# Fitting a nanobody to a polar protein surface

How does a protein grip a surface that is already comfortable in water? Polar groups give up water contacts when they are buried, so a binder must offer well-placed partners in return. That is the problem posed by a largely polar site on our target, a CRM domain-containing protein from Methanocella.

The target sequence: METKRILELRGQAAKIEASTHVGKNGVTPSLIDELKRQLKDNKLIKVKLLKSAVEAMPREELAKELAEKTRSELIEVKGNTVVLFKR

The starting nanobody (VHH): QVQLVESGGGLVQPGGSLRLSCAASGFTFSSYTMYWVRQPPGKGLEWVSGISDDGSEKIYADSVEGRFTIIRDNDKKMVYLQMTSLKTEDTAVYYCAKGVSYFSTNNLDYEGQGTQVTVSS

Structure prediction before any mutation:
């Protein structure tokens, strides 16, 4: 994905709220199924990582797993927020 | 049959406090996340707060973080919303909503009639 397109998507993501929070149970099949449904509907979504999730696995690794398992593109990891996009 | 009954709303001045209650029945309460959602006058439904099945994790919308506290009592099948530092923007009908096993604020549903909170000087 072009750097210009990534920056545009990050700008759009700043205006949306997190639709899902990842907590103590981490990345589960049911969470992934829900994120896939959200990505189909909205294409660009924001996921917040709670303290318990980050304590169990580094946020960058969580973000990569979320993107890989949802077959989406990782647009941004900022603080404990992950932005995913599916065209 | 899932039933959620909200209470505790009322008229308060800006800066005031209220405690909302939600009595739940008809499902295994301790297995689900629970939420408060609200509908401001003339606007769509927006989520306010959520709490994990065992109460160990809580989430808040940015607009209420630091002012509202969500609490659950699994023995009594109750959810509460302690509201402080209330603003006129908090005026809405507040509903309790049953979730699933993870936090998602997309496609939230409510079952009850809600409880009106009006913040006005």
């Amino acid at each position: 994905m072009e750097t210009k397109r990534i920056l545009e998507l990050r700008g759009q993501a700043a205006k949306i709220e997190a639709s899902t929070h990842v907590g103590k149970n981490g990345v589960t099949p049911s969470l992934i199924d829900e994120l896939k449904r959200q990505l189909k509907d909205n294409k660009l979504i924001k996921v917040k990582l709670l303290k318990s999730a980050v304590e169990a696995m580094p946020r960058e690794e969580l973000a990569k797993e979320l993107a890989e398992k949802t077959r989406s593109e990782l647009i941004e990891v900022k603080g404990n927020t992950v932005v995913l996009f599916k065209r | 049959q899932v039933q959620l009954v909200e209470s505790g709303g009322g008229l308060v001045q800006p800066g005031g406090s209220l405690r909302l209650s939600c009595a739940a029945s008809g499902f295994t309460f301790s297995s689900y996340t629970m939420y408060w959602v609200r509908q401001p006058p003339g606007k769509g439904l927006e989520w306010v707060s959520g709490i994990s099945d065992d109460g160990s994790e809580k989430i808040y919308a940015d607009s209420v973080e630091g002012r509202f506290t969500i609490i659950r009592d699994n023995d009594k099948k109750m959810v509460y919303l302690q509201m402080t530092s209330l603003k006129t923007e908090d005026t809405a009908v507040y509903y309790c909503a049953k979730g699933v096993s993870y936090f998602s604020t997309n496609n939230l549903d409510y079952e009850g009639q809600g409880t009106q909170v009006t913040v006005s000087s």

Every structure and outcome here is a computational prediction, and none comes from an assay. Residues are numbered sequentially along each chain, without an antibody numbering scheme.

At the start, binder D53 and D54 form salt bridges with target K24, while binder W47 and I59 rest against target H21. Binder F103 and T105 make backbone hydrogen bonds with target H21 and S19, respectively. Each design applies one or more swaps to the template, meaning the best design so far, and only an improvement replaces it.

## S56N/E57G

How is binding affected by S56N/E57G? Negatively, the prediction says. Binder S56 only grazes target K24, but binder E57 lies against target G23 and K24, hydrogen bonding to the K24 backbone and to target S52. The variant has no reliable placement. Losing the glutamate side chain is a plausible cause, though the two swaps are not separated.

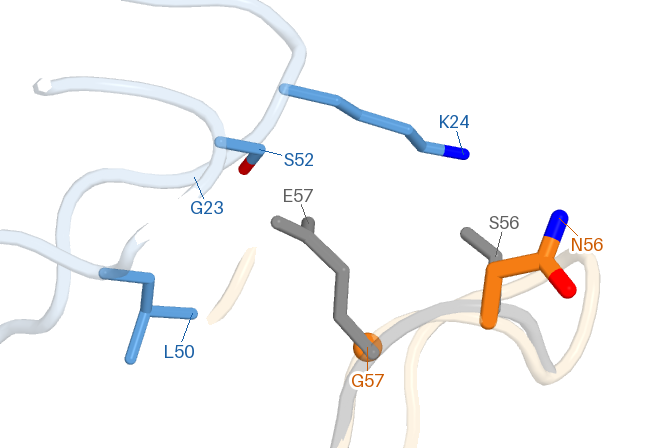
S56N/E57G is laid onto the template's pose near target G23, K24, L50 and S52, with old side chains gray, new ones orange and target residues blue. These views use one predicted model apiece and draw its polar contacts as dashes; some don't hold up in repeat predictions, and the text doesn't count them.

## V100G/T105I

What's the likely effect of V100G/T105I? Likely no real change in predicted binding, so the template stays. Binder position 100 has no lasting target contact with either residue. Isoleucine at 105 keeps the backbone pairing with target S19 but loses threonine's additional hydrogen bond there. A new bond from binder N107 to target E34 may compensate.

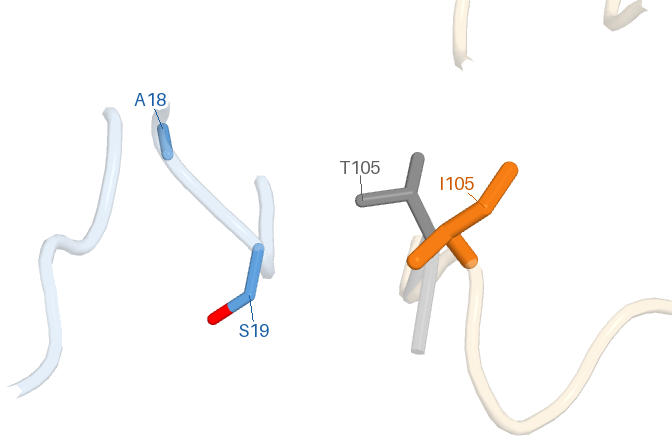
T105I is shown beside target A18 and S19.

## N106R

True or false: the N106R variant would outperform the template? True, it is predicted to bind better, and the swap is kept. Binder N106 only brushes target S19, E34 and Q38, whereas arginine settles against S19 and Q38. The longer side chain probably reaches a surface that asparagine cannot cover.

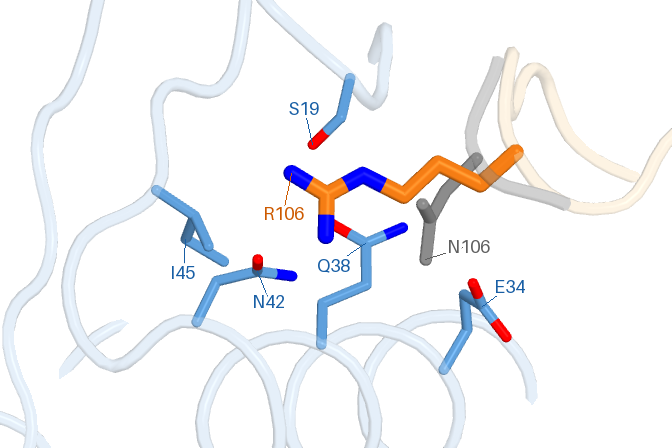
N106R appears with target S19, E34, Q38, N42 and I45.

## S52D/S101P

Does binding survive S52D/S101P intact? Yes, and it is predicted to improve, so both swaps carry forward. At binder position 52, a glancing contact with target K24 becomes a salt bridge. Proline at 101 gives up faint contacts with target N25 and S30, but may stiffen its loop.

Elsewhere, binder S56 and N107 gain hydrogen bonds to target K24 and E34, respectively. Binder Y102 leaves target L31, and binder S104 loses its bond to target Q38. The salt bridge is an appealing explanation, but neither swap can take sole credit.

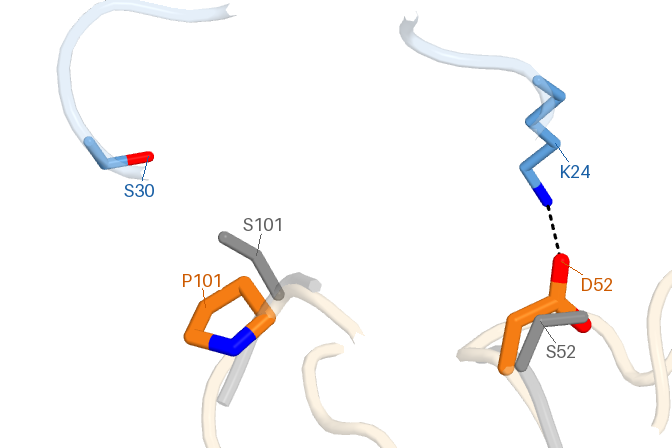
S52D/S101P is drawn with target K24 and S30.

## F103V/S104G

How is binding affected by F103V/S104G? Very negatively, by prediction. Binder F103 pairs its backbone with target H21 and lays its ring against H21 and L50, while binder S104 skims target S19, E34 and Q38. The variant cannot be placed with confidence. A smaller nonpolar surface, a floppier loop or both could be responsible.

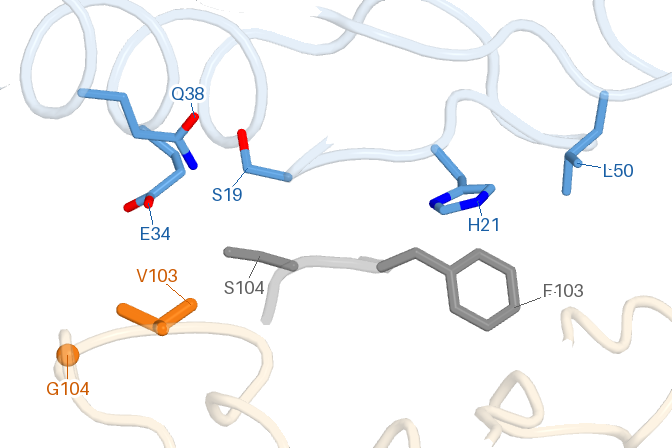
F103V/S104G is overlaid on the template's pose beside target S19, H21, E34, Q38 and L50.

## T105I

What's the likely effect of T105I alone? Likely a loss in predicted binding. Isoleucine retains the backbone bond to target S19 and now leans on that residue, but binder R106 loses its own contact with it. The two neighbours may compete for space, which would fit the earlier tie when position 106 was asparagine, although that design also carried V100G.

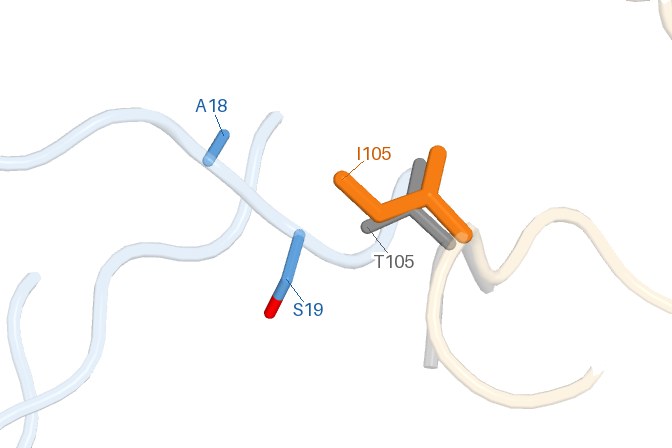
T105I sits alongside target A18 and S19.

## D54T/Y102S/T105I

True or false: D54T/Y102S/T105I would outperform the template? False, it is predicted to fall far short. The swaps remove binder D54's salt bridge to target K24, take the Y102 ring off target S30 and E34, and repeat the unfavorable isoleucine beside target S19. No dependable pose emerges, and this design alone cannot divide the blame.

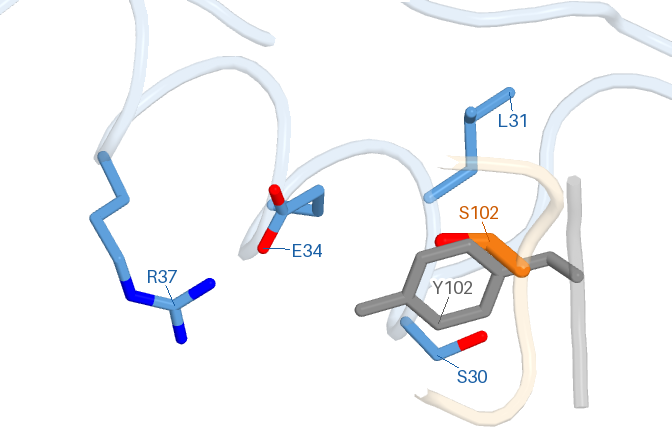
Y102S is shown with target S30, L31, E34 and R37.

## F103M

Does binding survive F103M intact? No, predicted binding weakens sharply, and the complex becomes uncertain. Methionine is hydrophobic and could in principle make the same backbone bond to target H21. We can infer that phenylalanine's flat, rigid ring fits against target H21 and L50 in a way that a flexible chain does not.

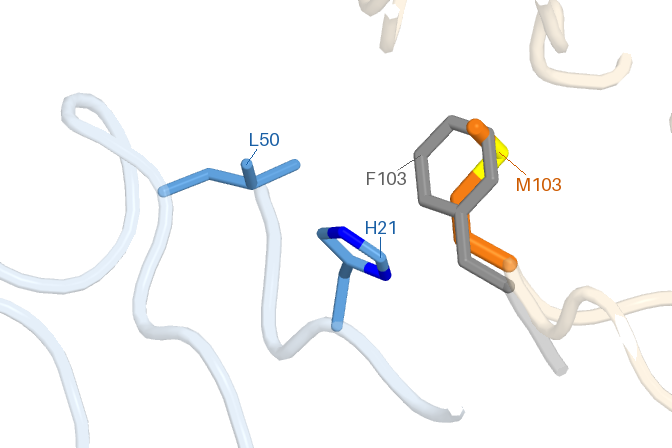
F103M appears beside target H21 and L50.

## D54T/Y102S/D109Q

How is binding affected by D54T/Y102S/D109Q? Positively, in the prediction, and all three swaps join the template. Binder S102 touches target L31, where tyrosine covered S30 and E34. Binder V100 and S104 now meet target E34, and S104 hydrogen bonds to target Q38, so the smaller residue perhaps lets the loop settle closer.

There are costs: binder positions 53 and 54 lose their salt bridges to target K24, and binder N107 loses its bond to target E34. Binder position 109 has no steady contact before or after. Since D54T/Y102S fared so poorly with T105I, the third swap evidently matters, whether through keeping T105, adding Q109 or both.

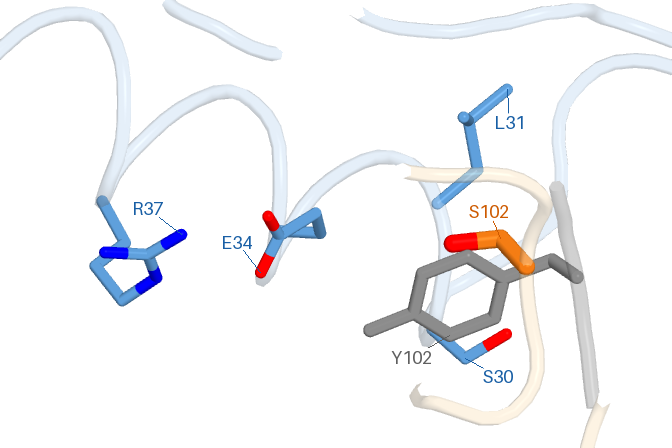
Y102S is drawn among target S30, L31, E34 and R37.

## S102W

What's the likely effect of S102W? Likely a large loss in predicted binding. Serine sits against target L31, while the tryptophan variant finds no convincing pose. Tyrosine was accommodated in earlier templates, so rings are not forbidden here, but the still larger tryptophan may not fit the loop as it now lies.

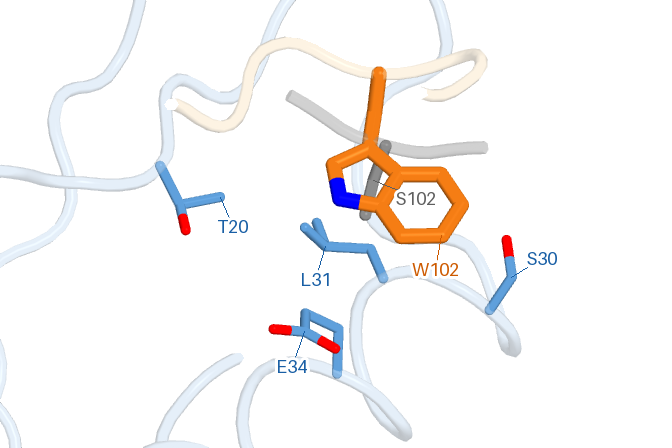
S102W is shown near target T20, S30, L31 and E34.

## R106Q

True or false: R106Q would outperform the template? False, it is expected to underperform. Glutamine touches target S19 and Q38 just as arginine does, so the contacts do not explain the loss. Arginine's extra length or its positive charge, near target E34, may contribute.

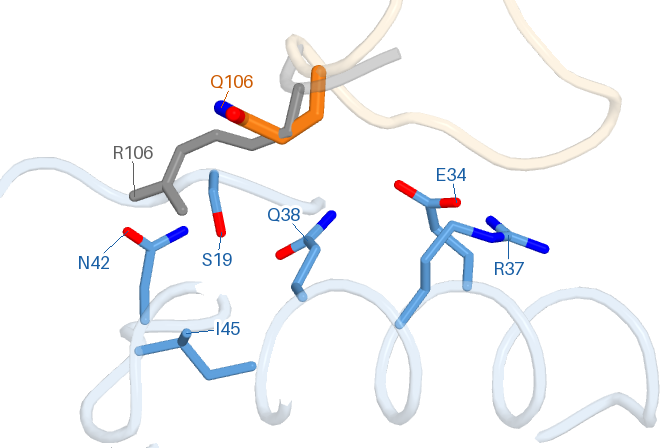
R106Q appears with nearby target residues, including S19, E34 and Q38.

## E57Y/F103I/R106Y

Does binding survive E57Y/F103I/R106Y intact? No, it is predicted to weaken greatly, with no trustworthy pose. Three contact points change together: binder E57 at target G23, K24, L50 and S52, binder F103 at target H21, and binder R106 at target S19 and Q38. Losing the carboxylate, the phenyl ring or the positive charge could each matter.

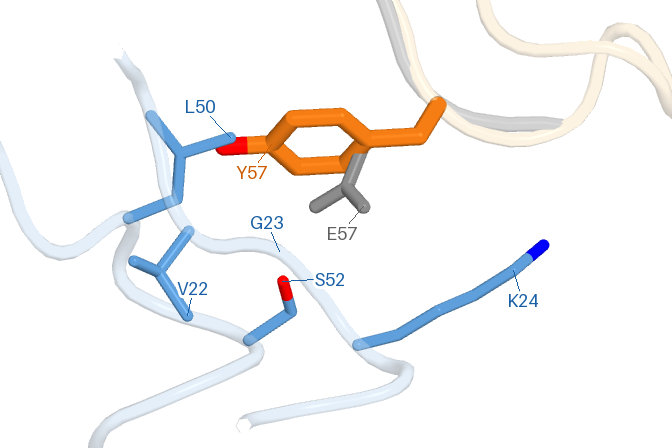
E57Y is laid onto the template's pose by target V22, G23, K24, L50 and S52.

## S104D/R106E

How is binding affected by S104D/R106E? Negatively, and by a wide predicted margin. Binder S104 hydrogen bonds to target E34 and Q38, and binder R106 lies along target S19 and Q38. The variant has no secure placement. Two new carboxylates near target E34 probably repel it, though their separate effects are unknown.

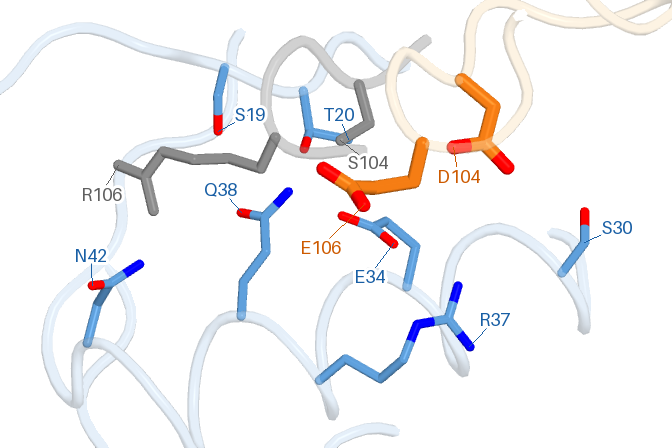
S104D/R106E is drawn with target residues including S19, E34, R37 and Q38.

## N107S

What's the likely effect of N107S? Likely a gain in predicted binding, and the swap enters the template. Binder N107 merely rests on target R37, whereas serine hydrogen bonds to both target E34 and R37. A hydroxyl can donate and accept, and the shorter side chain seems to position it well for this oppositely charged pair.

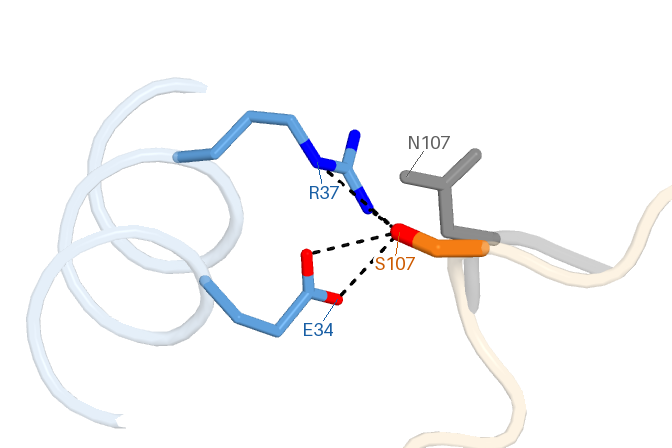
N107S is shown with target E34 and R37.

## E57T/V100H/F103H

True or false: E57T/V100H/F103H would outperform the template? False, its computed binding is far poorer, and its pose is unresolved. Threonine probably cannot reach binder E57's hydrogen bond partners, the target K24 backbone and S52. Histidines replace binder V100 against target E34 and binder F103 against target H21, making both positions more polar. Any of the three could contribute.

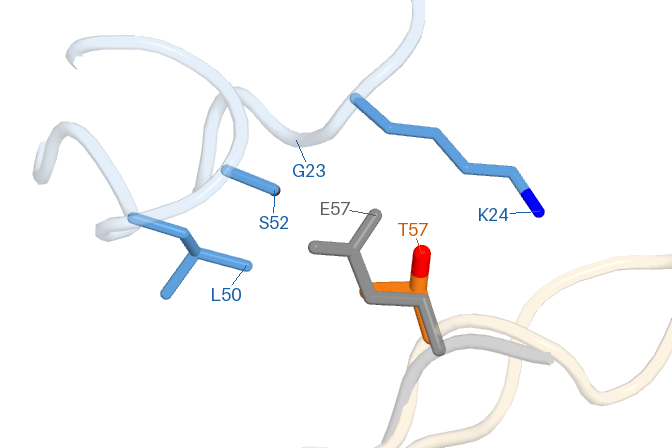
E57T is overlaid on the template's pose near target G23, K24, L50 and S52.

## T105R

Does binding survive T105R intact? No, predicted binding drops steeply. Arginine keeps the backbone pairing with target S19, leans on it, and adds a salt bridge to target E17 and a bond to the A18 backbone. Binder F103 also gains contact with target L50, and binder R106 bonds to target S19.

Against that, threonine's additional bond to the S19 backbone disappears, binder W47 leaves target H21, and binder V100 leaves target E34. Arginine may shift how the nanobody sits, though the contacts do not readily explain so large a loss. New interactions need not add up to a better interface.

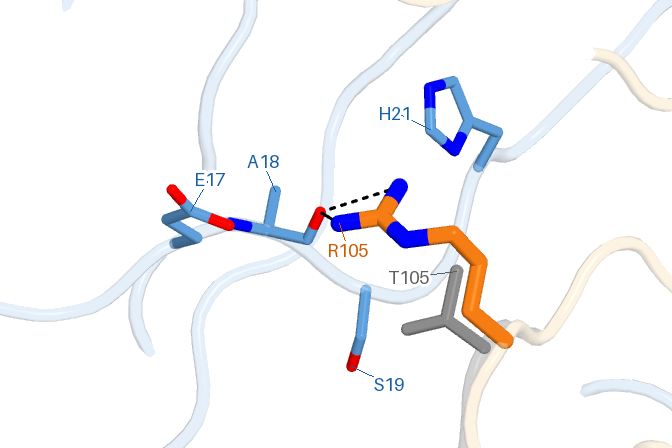
T105R appears alongside target E17, A18, S19 and H21.

## R106K

How is binding affected by R106K? It isn't, really, according to the prediction, so arginine stays. Lysine covers the same target residues, S19 and Q38. With asparagine and glutamine both poorer than arginine, this suggests that a long, positive side chain is what counts.

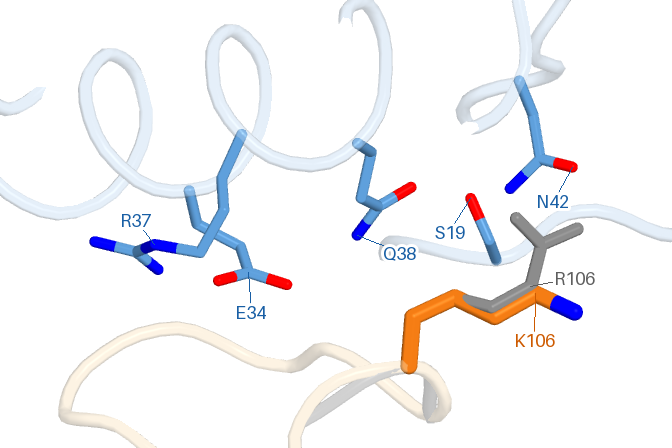
R106K is drawn with target S19, E34, R37, Q38 and N42.

## F103V

What's the likely effect of F103V alone? Likely a large loss in predicted binding. Binder F103 both rests on target H21 and pairs with its backbone, while the valine variant has no credible pose. This time the swap is isolated from S104G, and a short, branched side chain appears unable to stand in for the ring.

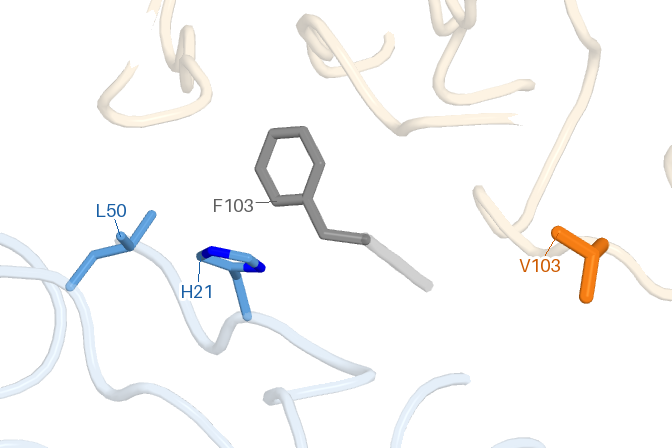
F103V is laid onto the template's pose beside target H21 and L50.

## What this target asks of a binder

The best design overall carries S52D/D54T/S101P/Y102S/N106R/N107S/D109Q. It is predicted to bind far better than the starting nanobody, with a confidently modelled interface.

Its sequence: QVQLVESGGGLVQPGGSLRLSCAASGFTFSSYTMYWVRQPPGKGLEWVSGIDDTGSEKIYADSVEGRFTIIRDNDKKMVYLQMTSLKTEDTAVYYCAKGVPSFSTRSLQYEGQGTQVTVSS

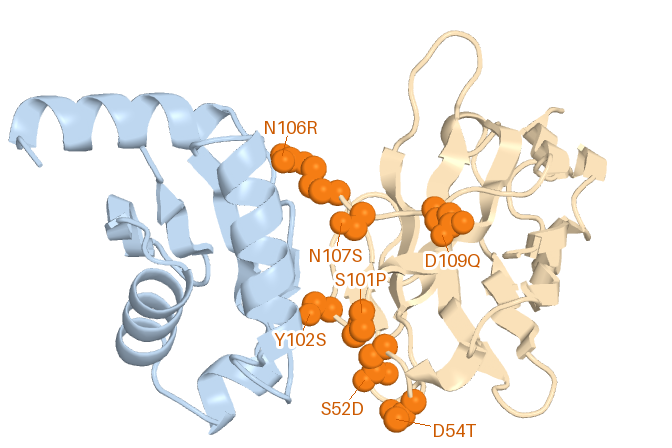
The whole final complex shows the target in pale blue and the binder in pale orange, with side chains that differ from the start as orange spheres.

The predictions favor backbone pairing with target H21 and S19 through binder F103 and T105, supported by binder W47 and I59 against H21. Around target K24, they favor binder D52 for a salt bridge, with S56 and E57 for hydrogen bonds, although these positions were never changed alone.

Facing the target helix, they favor small binder side chains: V100 at target E34, S102 at target L31, and the hydroxyls of S104 and S107 among target E34, R37 and Q38. Binder position 106 does best with a long, positive residue, either arginine or lysine.

They disfavor replacing binder F103, even with another hydrophobic residue, and every design that replaces E57 also fares worse. They likewise argue against tryptophan at 102, bulkier residues at 105 beside R106, and a pair of acids at 104 and 106 near target E34.